An exposed leucine, set on a helix among charged side chains, is the most distinctive residue of the site on this target, a WGR domain-containing protein from Eubacteriales. The binder is a helical minibinder of 94 residues. However plausible they look, all structures and binding effects here are computed, not measured.

Target sequence: MEKRILISKILLFRDKIERWRICINYISNADFVLGYGFDKDKKMWKVYENNERGLKYEEYFKSEEEALEKLYKKVKFCYRTIK

Starting binder: HSEKELEEKKEELLSALLKALQDFHRALDEYKENRTPSKRAAIQKVARKIQRLIKEMKKIAGEVQDEEFRSIKSLFRRYLRKARERGYVDIEEQ

Here is the predicted structure of the unmutated complex.
């Protein structure tokens, strides 16, 4: 799936999971974040989730597309579990 | 005026539109976190940039049948409408 299409699909959920910040291609230490970005030290793409107590989940991928696909799945799961 | 040049410009504009949409969401989040006049102005600046890029895209292709462009436009309209309802911006949708 093309990168632009994946990002567009992810952003479609932004107003459906308004408690959460969706961080596209950057790393944030804010609470309630679902995001991805490039980790310069590991030279890999990170997908991560912060809750009210900080980093809860992180997973690393060799390609940006893989990271975006994982973020999309996490965002969809978050939407399903809110209500 | 070649078909190749037109397609290259279309790709450039689509990439710029998606980048600007990402900037818009980030600006909205930053304003929600700390409501300052400068952050409010940043939202409006990015929203106006998106409106200009949509206008440029329409000039190149007329009524664009591109699914990606329609999706990005629709997404922007939804977010702008939400931002207006919350009082974050006062920019008209056109």
């Amino acid at each position: 799936m093309e990168k632009r299409i994946l990002i567009s699909k992810i952003l479609l959920f932004r107003d459906k999971i308004e408690r959460w910040r969706i961080c596209i291609n950057y790393i944030s230490n804010a609470d309630f974040v679902l995001g991805y970005g490039f980790d310069k030290d590991k030279k890999m793409w990170k997908v991560y989730e912060n809750n009210e107590r900080g980093l809860k989940y992180e997973e690393y991928f060799k390609s940006e597309e893989e990271a975006l696909e994982k973020l999309y799945k996490k965002v969809k799961f978050c939407y399903r579990t809110i209500k | 005026h070649s078909e190749k040049e037109l397609e290259e410009k279309k790709e450039e504009l689509l990439s710029a539109l998606l980048k600007a949409l990402q900037d818009f969401h980030r600006a909205l989040d930053e304003y929600k976190e700390n409501r300052t006049p400068s952050k409010r102005a940043a939202i409006q600046k990015v929203a106006r940039k998106i409106q200009r890029l949509i206008k440029e895209m329409k000039k190149i292709a007329g009524e664009v049948q591109d699914e990606e462009f329609r999706s990005i436009k629709s997404l922007f309209r939804r977010y702008l409408r939400k931002a207006r309802e919350r009082g974050y911006v006062d920019i008209e949708e056109q």

The leucine is target L11, and its helix also carries R4, I7, L12, R14 and D15. Beside it lie E18 in a loop and R21, I22 and I24 on a strand. The binder meets this surface with helices 1 and 3. Each variant makes one replacement in the best design so far.

With L18V in place, the binder is predicted to bind better than the starting design. On helix 1, valine rests against target R4 and I7, just as leucine does. The shorter side chain may fit the space more comfortably, though the unchanged contacts do not explain the gain. V18 is carried forward.

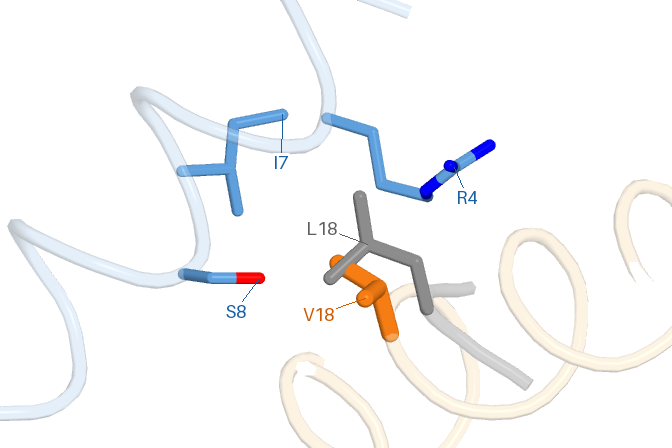
L18V beside target R4, I7 and S8, with the old side chain gray, the new one orange and target residues blue. The close-ups each come from a single predicted structure, whose polar contacts are dashed; some don't hold up in repeat predictions, and the text doesn't count them.

Modelling places K82Y far below the best design so far. The lysine on helix 3 forms a salt bridge with target E18, while the tyrosine variant has no reliable placement on the target. Losing the charge, adding a bulky ring or both could be responsible. K82 stays.

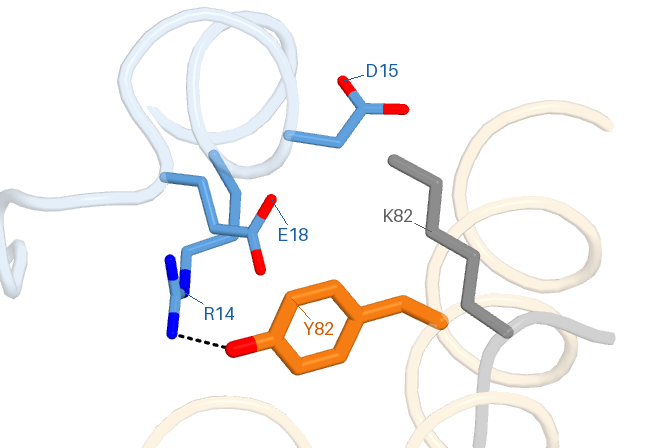
K82Y with target R14, D15 and E18.

For S15D, predicted binding improves over the best design so far. The serine on helix 1 makes a hydrogen bond to target R4, and aspartate turns this into a salt bridge. A short, negative side chain probably complements the arginine better than a neutral hydroxyl. The binder takes D15 forward.

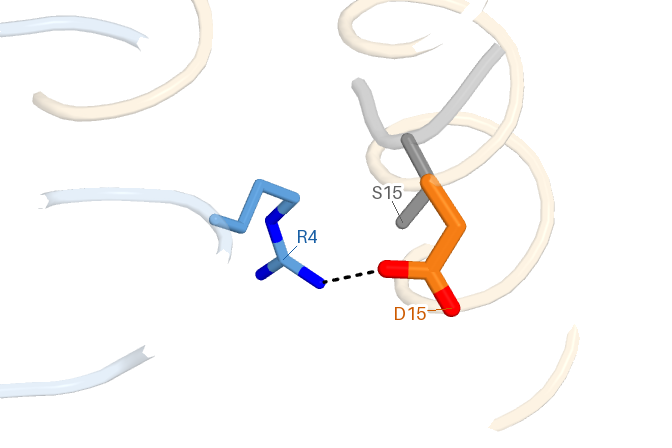
S15D next to target R4.

The L21N variant is expected to form a far looser complex than the best design so far. The leucine on helix 1 only grazes target L11, yet with asparagine no dependable binding arrangement emerges. A polar amide may be costly in this nonpolar spot, even though the direct contact is light. L21 is retained.

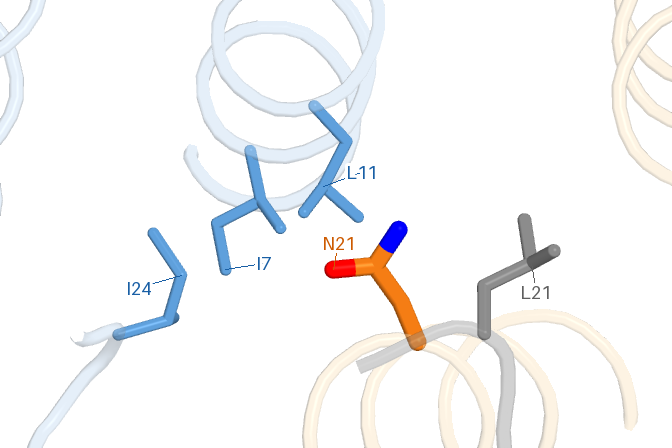
L21N laid onto the earlier design's pose, with target I7, L11 and I24.

The D15Y form of the binder is predicted to grip the target far less tightly. It gives up the salt bridge to target R4, and its position on the target becomes uncertain. A large neutral ring presumably cannot stand in for the charge pair. The aspartate stays.

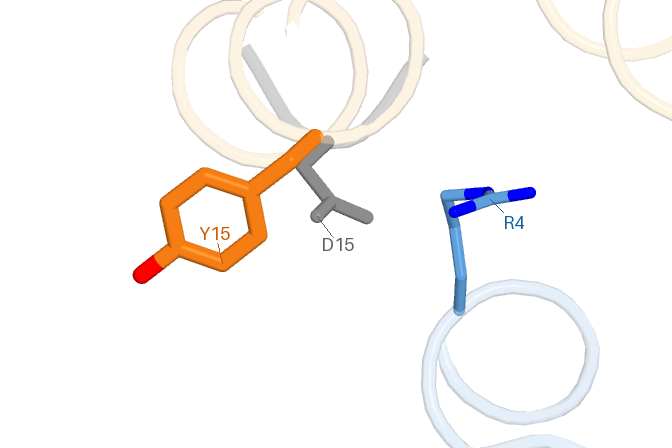
D15Y superimposed on the earlier design's pose, near target R4.

When L75F is introduced, the modelled complex is much weaker. The leucine on helix 3 nestles against target L11 and L12, whereas the phenylalanine variant cannot be placed with confidence. Both side chains are hydrophobic, which points to the ring's size or shape as the problem. L75 is kept.

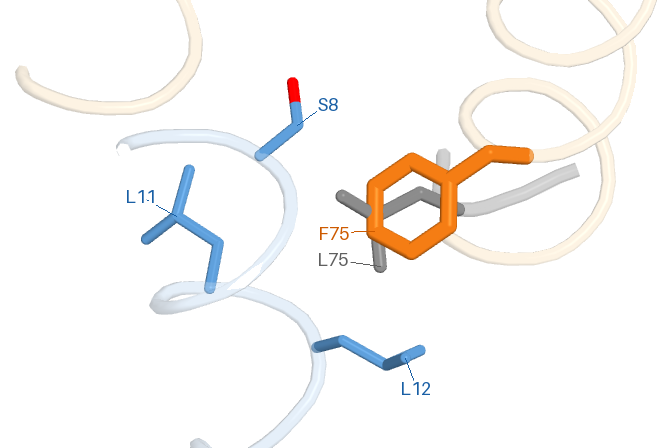
L75F overlaid on the earlier design's pose, with target S8, L11 and L12.

With R86N in place, the binder is expected to bind about as well as before. The arginine on helix 3 pairs with target E18, and asparagine makes no lasting contact. That salt bridge seems dispensable, perhaps because binder K82 also pairs with E18. The replacement is not adopted.

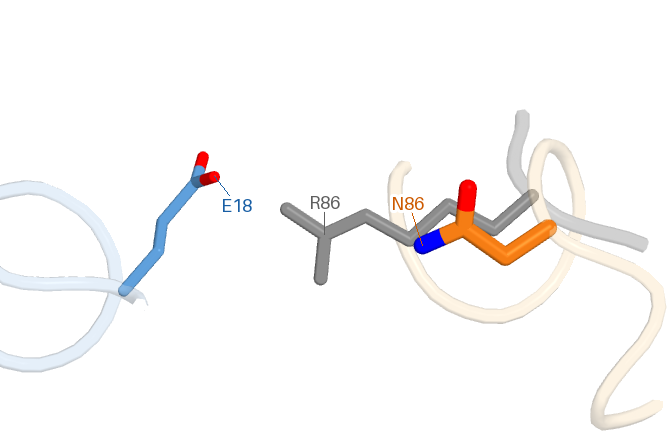
R86N and target E18.

The prediction for L21K falls far below the best design so far. Leucine's light touch on target L11 gives way to a complex with no trustworthy arrangement. As with asparagine, the likely cause is a polar group in a nonpolar spot, where it could disturb the interface or the binder's own packing. L21 stays.

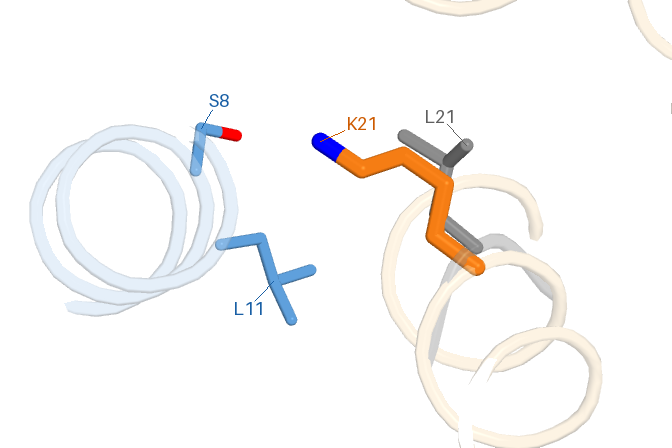
L21K placed on the earlier design's pose, with target S8 and L11.

For Y79L, computed binding deteriorates relative to the best design so far. The tyrosine on helix 3 hydrogen-bonds to the backbone of target L11 and lies against R14, while leucine merely brushes target D15. Binder H25 also loses a hydrogen bond to target R14. Leucine has neither the reach nor the hydroxyl of tyrosine, which likely accounts for the drop. Y79 remains.

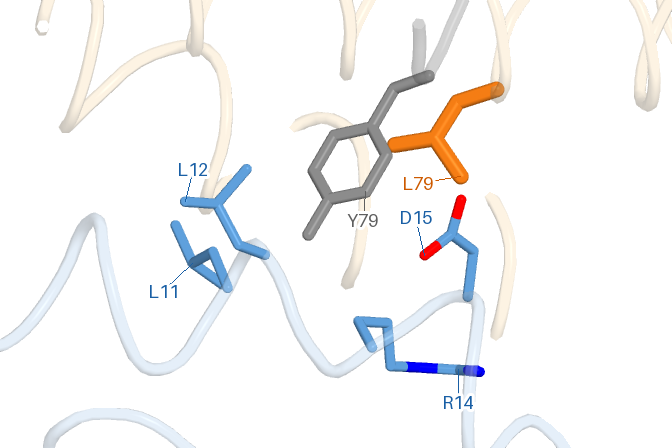
Y79L among target L11, L12, R14 and D15.

The Q22I variant is predicted to form a far tighter complex than the best design so far. Both side chains sit on helix 1 against target I7 and I24, but isoleucine offers these nonpolar residues a hydrocarbon surface in place of an amide, probably a better match. Nearby, binder H25 gains a hydrogen bond between its backbone and target R14 and another to the backbone of target I22, and binder L28 comes to rest on R14. Q22I is carried forward.

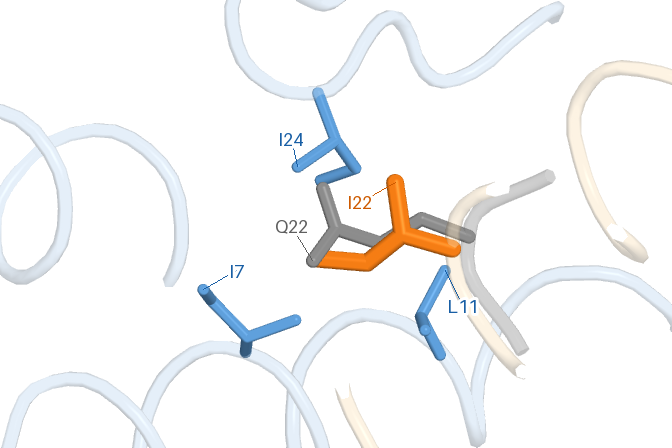
Q22I with target I7, L11 and I24.

The H25F form of the binder is expected to grip the target about as tightly. The histidine on helix 1 lies against target L11 and R14 and hydrogen-bonds to target R14 and I22. Phenylalanine keeps the packing without those bonds, while binder E68 picks up a hydrogen bond to target S8. The gains and losses may cancel, or the ring's packing may be what counts most here. H25 is kept.

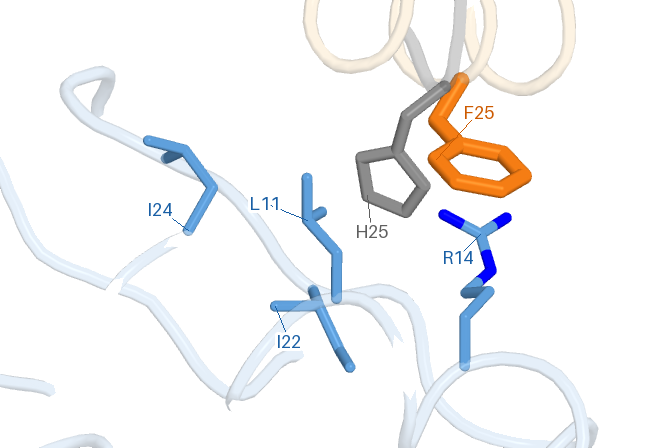
H25F beside target L11, R14, I22 and I24.

When Y79S is introduced, the modelled complex is weaker. Serine keeps neither tyrosine's hydrogen bond to the backbone of target L11 nor its contact with L11 and R14, and binder H25 loses contacts with the same two residues. A hydroxyl alone appears insufficient without a ring to carry it to the target. Y79 is retained.

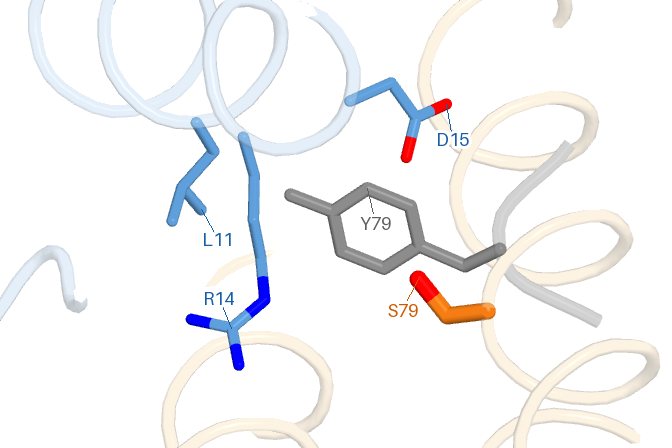
Y79S with target L11, R14 and D15.

With S71E in place, predicted binding is about the same. Neither serine nor glutamate at this helix 3 position makes a persistent contact with the target, which is probably why the added charge matters so little. S71 stays.

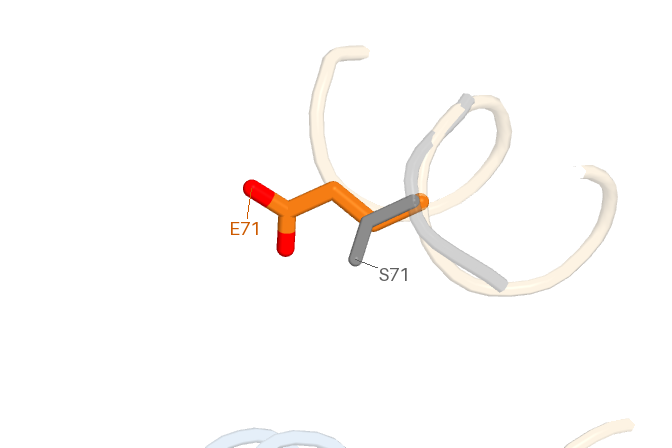
S71E, with no target residue near enough to be drawn.

Modelling L75F again, now in the design that carries Q22I, places it far below the best design so far. Leucine touches both target L11 and L12, but phenylalanine keeps only L12. The contacts that binder H25 and L28 gain with Q22I also disappear, suggesting that the larger ring shifts the binder out of its close fit. L75 remains.

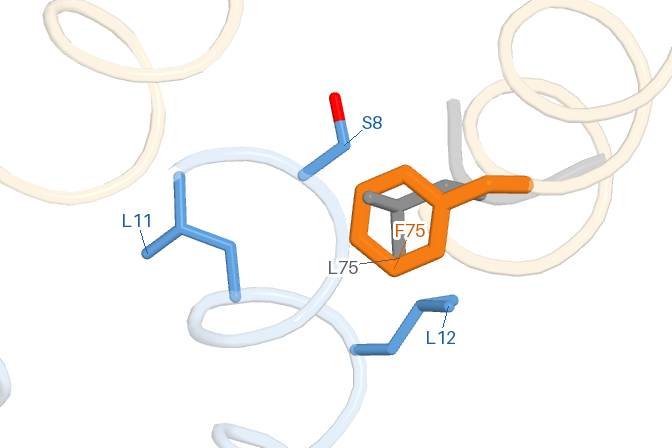
L75F near target S8, L11 and L12.

For D15V, predicted binding deteriorates sharply relative to the best design so far. The binder's aspartate forms a salt bridge with target R4, which valine hardly reaches, and binder H25 and L28 lose contacts with target R14. Serine, tyrosine and valine all fare worse than aspartate here, so the negative charge looks like the deciding feature. The aspartate is kept.

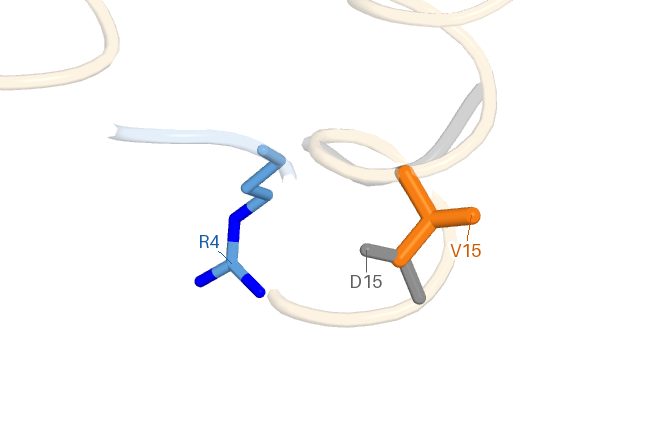
D15V next to target R4.

The Y79K variant is computed to form a much looser complex than the best design so far. Lysine makes a salt bridge with target D15, but it gives up tyrosine's packing and its hydrogen bond to the backbone of target L11, and it puts a positive charge close to target R14. That repulsion may be why the loss is larger than with leucine or serine. Y79 stays.

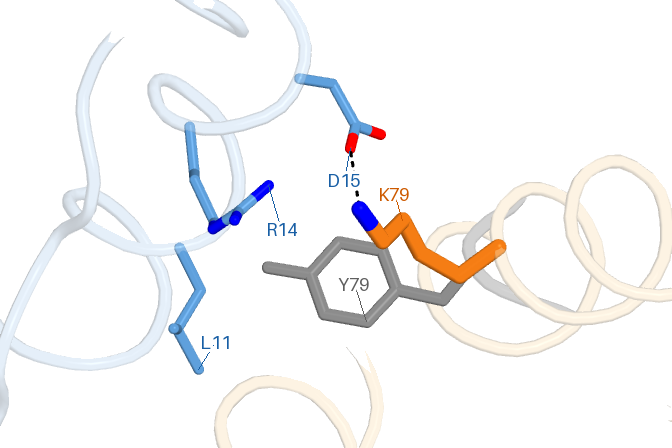
Y79K among target L11, R14 and D15.

The D29Y form of the binder is predicted to grip the target far less tightly. The aspartate on helix 1 forms a salt bridge with target R14 and rests against R21. Tyrosine touches both arginines and hydrogen-bonds to R14 and to the backbone of target W20 and I22. These additions apparently cannot make up for the lost charge pair and for the contacts that binder L21 and H25 give up. D29 is retained.

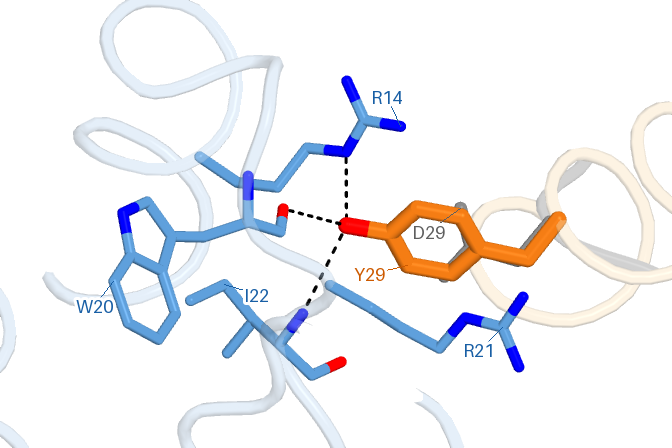
D29Y with target R14, W20, R21 and I22.

When R78I is introduced, the modelled complex is much weaker. The arginine on helix 3 forms a salt bridge with target D15, whereas isoleucine only leans against it. Binder K82 takes up a salt bridge with that aspartate, but binder L21 loses touch with target L11 and binder H25 loses its hydrogen bonds to target R14. A nonpolar side chain is probably a poor partner for this acidic spot. R78 is kept.

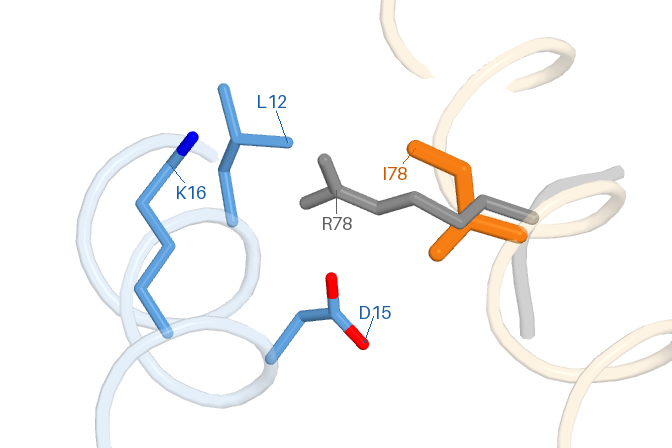
R78I beside target L12, D15 and K16.

The best design overall is S15D/L18V/Q22I. It is predicted to bind far better than the starting binder, and its interface is modelled with confidence.

Final binder: HSEKELEEKKEELLDALVKALIDFHRALDEYKENRTPSKRAAIQKVARKIQRLIKEMKKIAGEVQDEEFRSIKSLFRRYLRKARERGYVDIEEQ

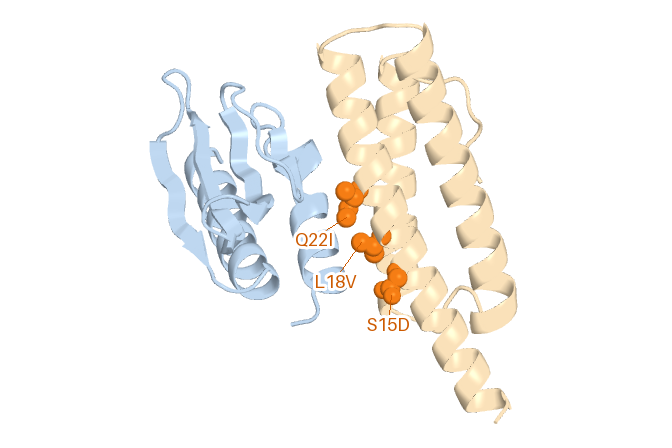
The whole final complex, with the target pale blue, the binder pale orange and the side chains of S15D/L18V/Q22I as orange spheres.

The predictions favor a binder that covers the target's nonpolar patch of I7, L11, L12 and I24 with aliphatic side chains of modest size: valine at binder position 18, leucine at 21, isoleucine at 22 and leucine at 75. Rings suit the area around target L11 and R14. Tyrosine is preferred at binder position 79, where it both packs and bonds to the target's backbone, while histidine and phenylalanine serve about equally at 25.

Around that patch, the predictions favor complementary charges on the binder: aspartate at 15 for target R4, aspartate at 29 for target R14, arginine at 78 for target D15 and lysine at 82 for target E18. Binder positions 71 and 86 each tolerate the one replacement tried. The changes to avoid, by these predictions, are a polar or charged residue at 21, a bulky ring at 75, a shorter or positive side chain at 79, and trading any of those four charge pairs for a neutral side chain, even one that makes more contacts.